Mutating a minibinder against glutathione-specific gamma-glutamylcyclotransferase

The target is glutathione-specific gamma-glutamylcyclotransferase from a Rhodospirillaceae bacterium.

Target sequence: MAREHWVFGYGSLMWQPDFPYVERRPALLTGWHRAHALYSTLSWGSAARPGLILTLVPGGECLGSVFRVAPGHWWRTQGYLRRREAAYRHILVPVHTRQGIVSALTFAADPRHPRYVGKQPLARGAMLVAQGEGRNGTSRGYLAGTISAIRGIGGQPEPALQRLQAKVGVIGKKIH

Starting binder: MASEKEISEQVSRLEKMAKDPNAKLSHVGGKIRFLRKLYKGQFSKKNLKRLNKVTKAWRKAVKKASE

Co-folded model of the target and the binder:
Amino acid sequence: MAREHWVFGYGSLMWQPDFPYVERRPALLTGWHRAHALYSTLSWGSAARPGLILTLVPGGECLGSVFRVAPGHWWRTQGYLRRREAAYRHILVPVHTRQGIVSALTFAADPRHPRYVGKQPLARGAMLVAQGEGRNGTSRGYLAGTISAIRGIGGQPEPALQRLQAKVGVIGKKIH
Amino acid sequence: MASEKEISEQVSRLEKMAKDPNAKLSHVGGKIRFLRKLYKGQFSKKNLKRLNKVTKAWRKAVKKASE
């Protein structure tokens, strides 16, 4: 029986996976939703000006992308993701695709991690997203990229993401 | 935009799954939610009616299983 290795992305993985994959599908994860609840102090923010990025928290559902990784690439991909997603709990979850349910590796909130801050009030979340600039890009770019990726697979971004983007836009005009 | 053919085929797969006595009710529910999110605003009147019928049957089955 051939083993299939899948990764479910709901944030930057949707638009910047940076690992080799042989297939990508729209996918729904039930029982979890994405939320801006993790400080970014290196990749999408800095220690001086932290950003805010996504994690998965219990409840609801999350439309994202699932990536199939060839068996010959899986070990290296796991190593890469272990480093990239070190602030998260790594879990296997069932996700729904057009072709059926697949079991996928994904990255859930770790409430004990020092950078986990939980859901923020809109104004504070938007300020953090507006200010965060790090090695990989900006928290603004992370949010915009994720919204674009959700639309690209045919979905609609959650109202919370759209409200956040609108508020970030207002803040950006005031500080630029 | 998905084609009418693509959406109709996915609804047909859901209908078949919902009638399968071996299918888990949670999986049927998850597929319903997936299709509604993926094709929001794109269902024809015919396909939306089909989806609503399966959803209603699924809700009844879930209620009966919880009794």

Every structure and binding outcome here comes from a prediction model, and none has been measured.

1. Do the binder mutations K31->Q and K37->R together favour or disfavour binding? Result: They strongly favour predicted binding, and the pair becomes the running best. Both sit in helix 2. K31 hydrogen-bonds to the backbone of target T97 and R98, whereas Q31 keeps T97 and adds packing and a hydrogen bond with target H96. R37 trades lysine's salt bridge with target E61 for one with E158, and reaches the target's L63 and Q156 backbone, despite nearing the positive target R34. Arginine's broad, hydrogen-bonding tip plausibly helps, but the mutations share the credit.

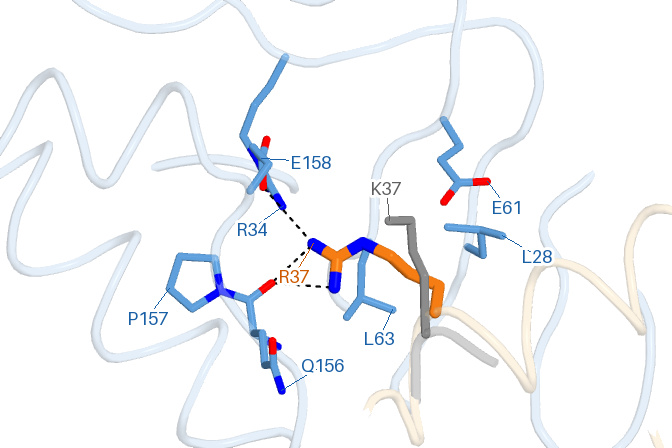
K37->R among target L28, R34, E61, L63, Q156 and E158, with the old side chain gray, the new one orange and target residues blue. The close-ups each come from a single predicted structure, whose polar contacts are dashed; some don't hold up in repeat predictions, and the text doesn't count them.

2. Is the combination E6->D, R37->D and L38->K neutral for binding? Result: No, it is predicted to be highly detrimental, and is dropped. No reliable bound structure emerges. Shortening E6 in helix 1 may strain its salt bridge with target R98, D37 brings negative charge toward target E158, and K38 puts a charge where leucine rested on target P26 and L63.

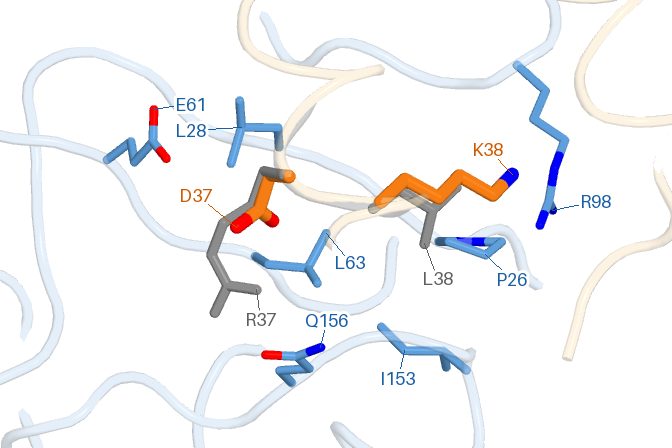
R37->D and L38->K overlaid on the earlier pose, near target P26, L28, E61 and L63.

3. Do R33->Q and R37->N compromise recognition of the target? Result: Yes, predicted recognition suffers badly, and both are discarded. The model cannot place this binder with confidence. These helix 2 arginines pair with target E61 and E158, respectively, and shorter, neutral amides cannot supply those salt bridges.

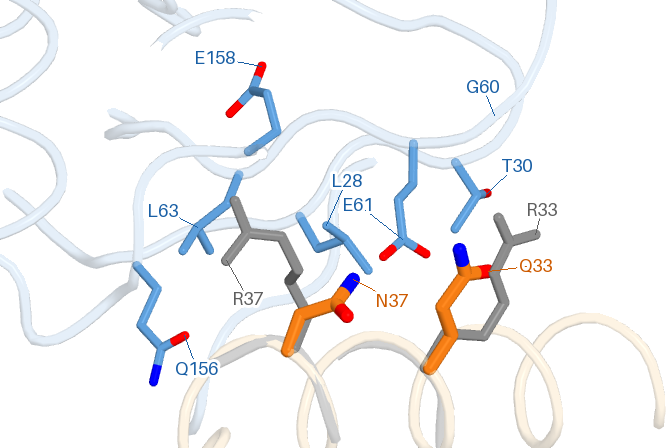
R33->Q and R37->N overlaid on the earlier pose, near target T30, E61 and E158.

4. Do R13->K and L38->E help or hinder binding? Result: They greatly hinder predicted binding, so the running best stays. The docking becomes uncertain. R13, in helix 1, hydrogen-bonds to the backbone of target R98 and Q99, which lysine may bridge less well. Glutamate also seems a poor partner for the nonpolar target P26 and L63.

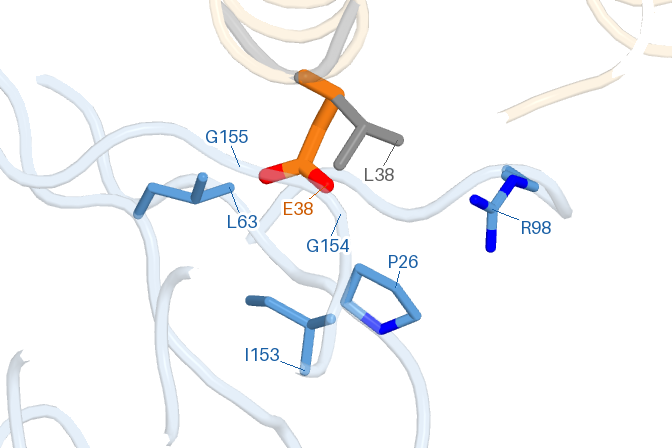
L38->E overlaid on the earlier pose, near target P26, L63 and R98.

5. Are Q31->M, R33->T and Y39->Q neutral as a set? Result: No, the prediction is far worse, and none is kept. There is no dependable complex to inspect. Methionine lacks the amide that bonds to target H96 and T97, threonine cannot form a salt bridge with target E61, and glutamine may fall short of tyrosine's hydrogen bond to target R98.

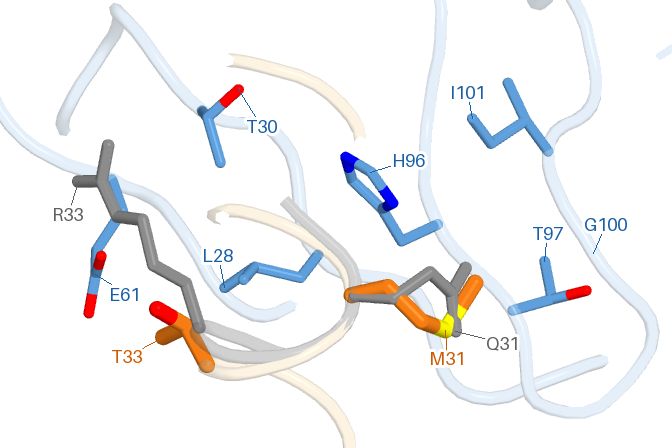
Q31->M and R33->T beside target E61, H96 and T97.

6. Do Q10->W, H27->Q and L38->Y impair recognition? Result: Yes, severely in the prediction, and they are set aside. The binder finds no convincing position. In the running best, Q10 in helix 1 lies against target R98, H27 in helix 2 against target I101, and L38 against target P26 and L63. The large new rings may crowd the interface, and glutamine loses histidine's flat packing face.

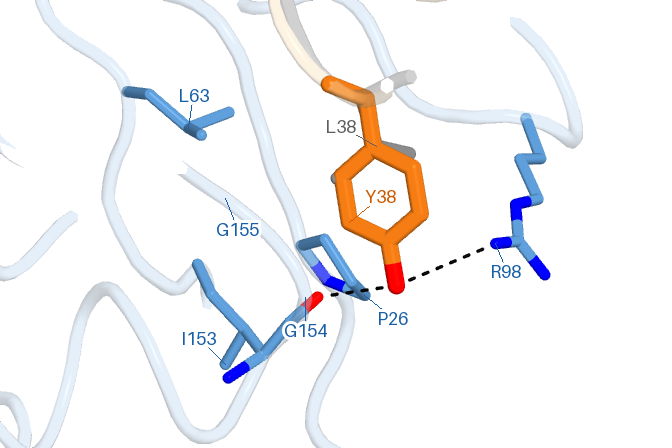
L38->Y near target P26, L63 and I153.

7. Does M17->F favour or disfavour binding? Result: It favours predicted binding and joins the running best. Neither side chain at this helix 1 position touches the target consistently in this comparison, though binder R37 gains packing against target E61. The ring may settle the binder's helices, but the contacts offer no direct explanation.

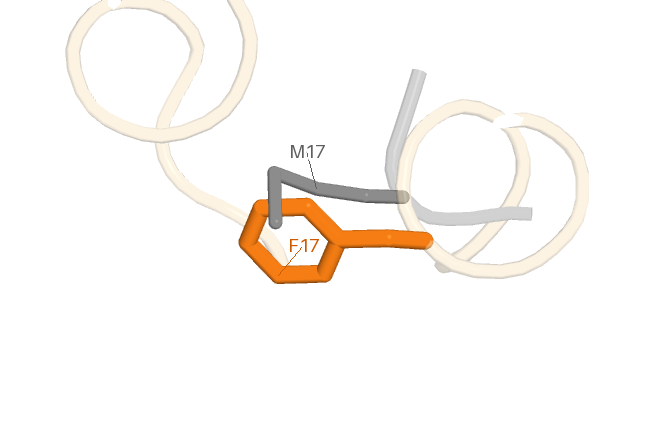
M17->F, with no target residue close enough to draw.

8. Is T55->V a neutral change? Result: Yes, it is predicted to be roughly neutral, and is not adopted. Both residues, similar in shape, sit in helix 3 without lasting target contact. Binder R37 stops packing on target E61 and binder Q42 loses a hydrogen bond to the target G154 backbone, at little apparent cost.

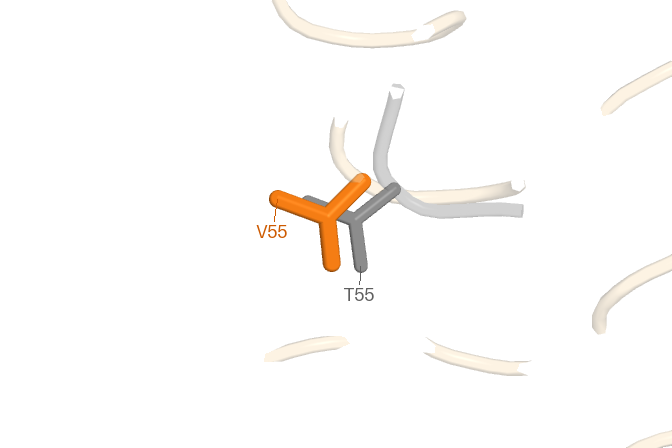
T55->V, with no target residue within drawing range.

9. Do G30->E and R33->Q compromise recognition? Result: Yes, predicted recognition falls sharply, leaving the running best unchanged. No trustworthy binding arrangement appears. G30, in helix 2, just grazes target H96, so there may be little room for a side chain. Q33 again removes the charge that pairs with target E61.

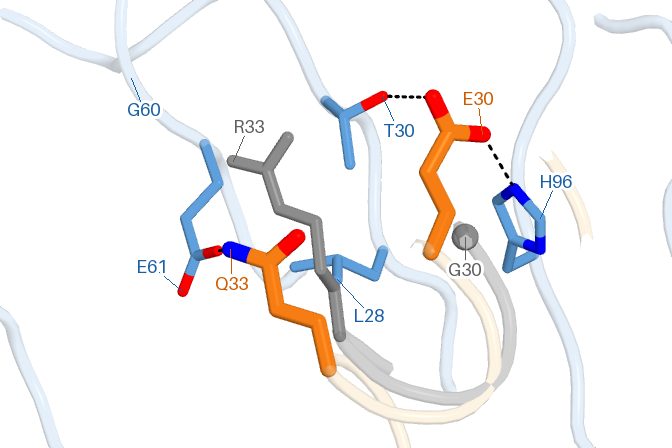
G30->E and R33->Q near target T30, E61 and H96.

10. Do G30->K, R37->H and Y39->E strengthen or weaken binding? Result: They are expected to weaken it greatly, and are rejected. The model settles on no clear complex. Lysine adds bulk near target H96, short and mostly neutral histidine is unlikely to preserve the bridge to target E158, and the tyrosine bonded to target R98 is gone. Any of these could contribute.

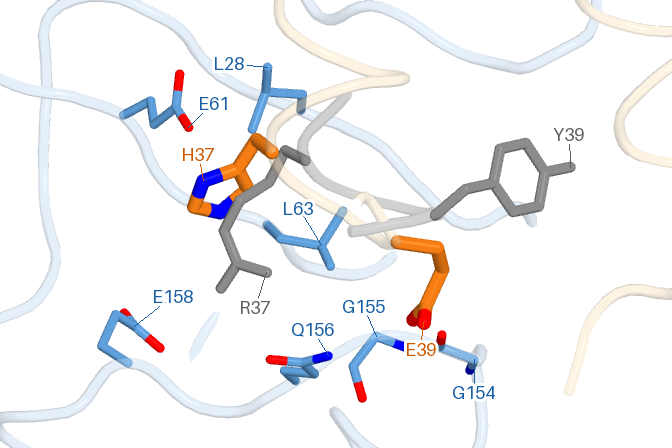
R37->H and Y39->E overlaid on the earlier pose, near target E61, L63, Q156 and E158.

11. Are V11->I and N47->Q neutral for binding? Result: Yes, the prediction is about the same, and the running best stands. These conservative mutations in helices 1 and 3 each add a carbon, and neither position engages the target steadily before or after.

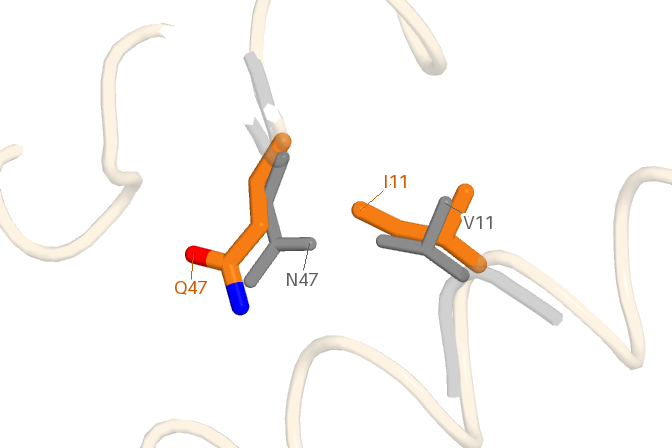
V11->I and N47->Q, with no target residue near enough to show.

12. Do R37->K and G41->S harm recognition? Result: Yes, predicted recognition declines, and neither is retained. K37 still packs on target L28, E61 and L63 and forms a salt bridge with E61, but loses arginine's links to target Q156 and E158. In the loop after helix 2, S41 gives up glycine's faint touch on target Q156, and binder K40 loses its backbone hydrogen bond there. This is consistent with a preference for arginine, although serine may share the blame.

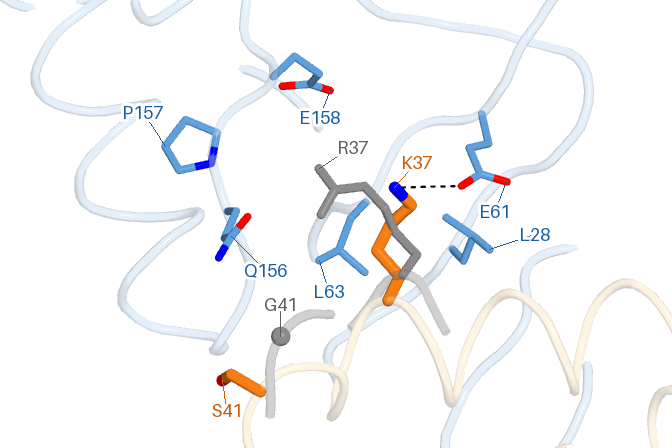
R37->K and G41->S near target L28, E61, L63, Q156 and E158.

13. Does R33->N favour or disfavour binding? Result: It strongly disfavours predicted binding, so arginine stays. R33 packs on target T30 and forms a salt bridge with target E61, whereas asparagine merely brushes target L28 and E61. Made alone, this mutation is the clearest evidence that the position needs a long, positive side chain.

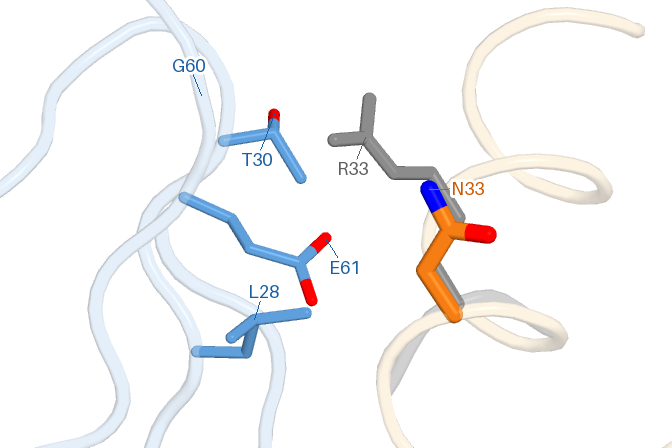
R33->N beside target L28, T30, G60 and E61.

14. Is the pair R33->H and Y39->E neutral? Result: No, it is predicted to be very detrimental, and is not carried forward. H33 packs on target L28 and E61, but offers E61 a hydrogen bond in place of a salt bridge. E39 forms a salt bridge with target R98 while binder E6 loses its own, so the new charge may only displace an existing partner.

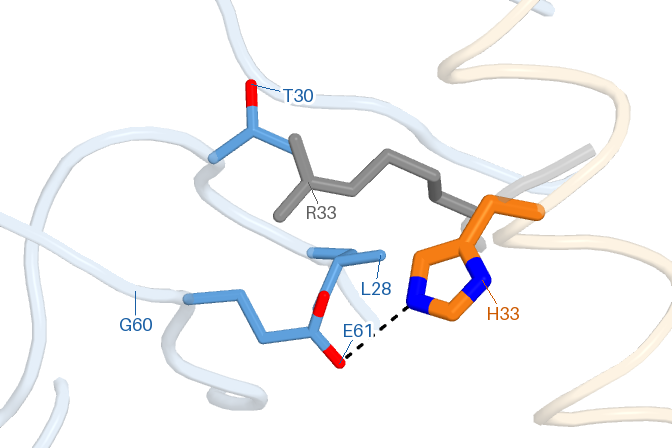
R33->H beside target L28, T30, G60 and E61.

15. Do L35->I, L38->I and N52->E compromise recognition? Result: No, predicted recognition improves, and all three enter the running best. I38 stays on target L63 but leaves P26, while positions 35 (helix 2) and 52 (helix 3) have no steady target contact. Binder Q10 and Q31 gain hydrogen bonds with target R98 and H96, respectively, and R37 swaps packing on target L28 and E61 for a salt bridge with E61. The binder may sit slightly differently, but no single mutation can be credited.

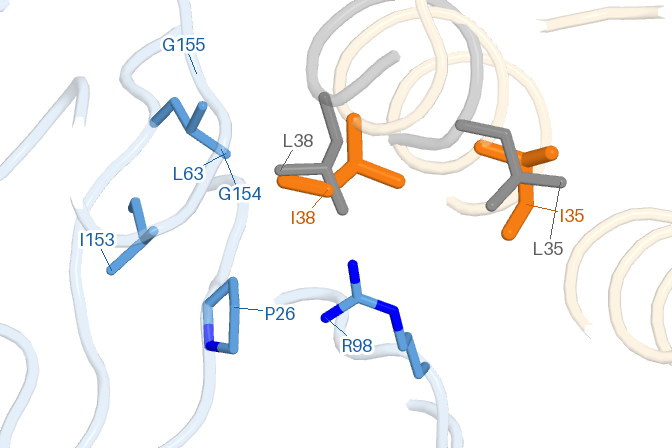
L35->I and L38->I near target P26, L63, R98 and I153.

16. Do Q10->R and F17->E help or hinder binding? Result: They hinder predicted binding severely, and are dropped. The binder's placement becomes unreliable. Q10 packs on target R98 and bonds to its backbone, so arginine there risks repulsion. F17 packs on target I101 in the running best, a nonpolar contact that glutamate would probably spoil.

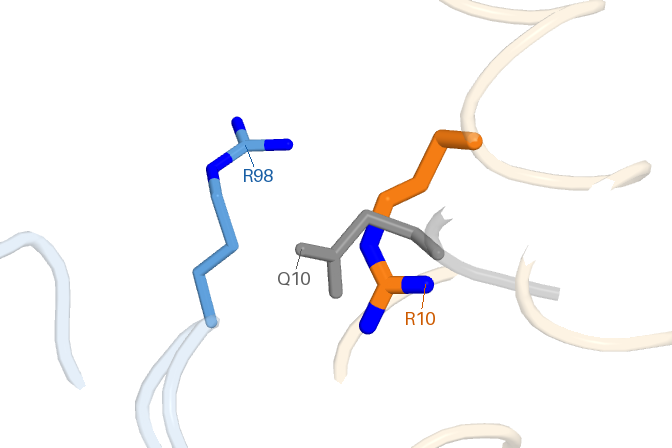
Q10->R beside target R98.

17. Is F17->V neutral for binding? Result: No, it is detrimental in the prediction, and phenylalanine remains. Valine no longer reaches target I101, and binder R13 and Q31 lose hydrogen bonds to target Q99, H96 and T97 between them. Being hydrophobic is apparently insufficient here without the right size and shape.

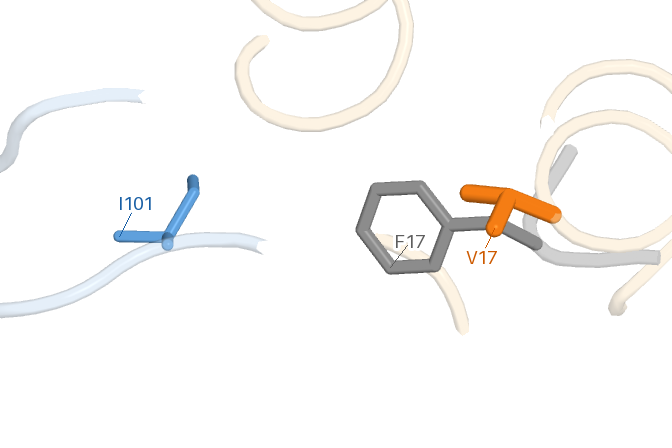
F17->V beside target I101.

18. Do R13->E, F17->W and Q31->L impair recognition? Result: Yes, predicted recognition is far poorer, and the running best holds. E13 loses the backbone bonds to target R98 and Q99, and W17, though larger, makes no steady contact with target I101. L31 packs on target R98 but cannot replace glutamine's hydrogen bonds to H96 and T97. Losing these polar anchors probably outweighs the new packing.

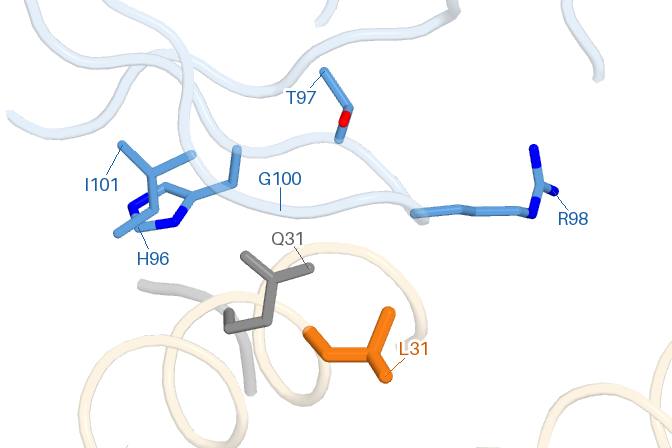
Q31->L among target H96, T97, R98, G100 and I101.

The best design overall comes from step 15 and carries K31->Q, K37->R, M17->F, L35->I, L38->I and N52->E. It is predicted to bind far better than the start, with a confidently modelled interface.

Final binder: MASEKEISEQVSRLEKFAKDPNAKLSHVGGQIRFIRRIYKGQFSKKNLKRLEKVTKAWRKAVKKASE

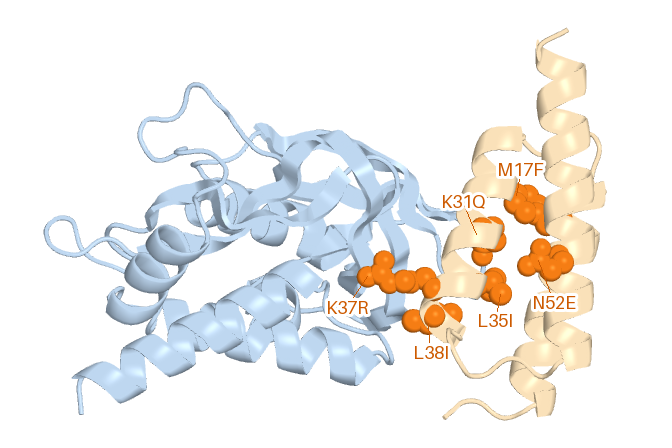
The final complex, with the target pale blue, the binder pale orange and side chains that differ from the start as orange spheres.

So what does this target want? Along its H96 to I101 stretch, the predictions favour hydrogen-bonding side chains at binder Q10, R13 and Q31, with binder E6 and Y39 engaging target R98. Around the target's acidic E61, they favour arginines at binder positions 33 and 37. Nonpolar packing completes the interface: binder F17 and H27 meet target I101, I38 meets target L63, and F34, never varied here, spans target A27, L28 and H96 to R98.

The predictions argue most directly against asparagine in place of binder R33 and valine in place of F17. Combined mutations also caution against replacing R37, making position 31 nonpolar, putting charge or a large ring at 38, making 39 acidic, or adding a long, charged side chain at 30. Conservative mutations at binder positions 11, 47 and 55 make little predicted difference.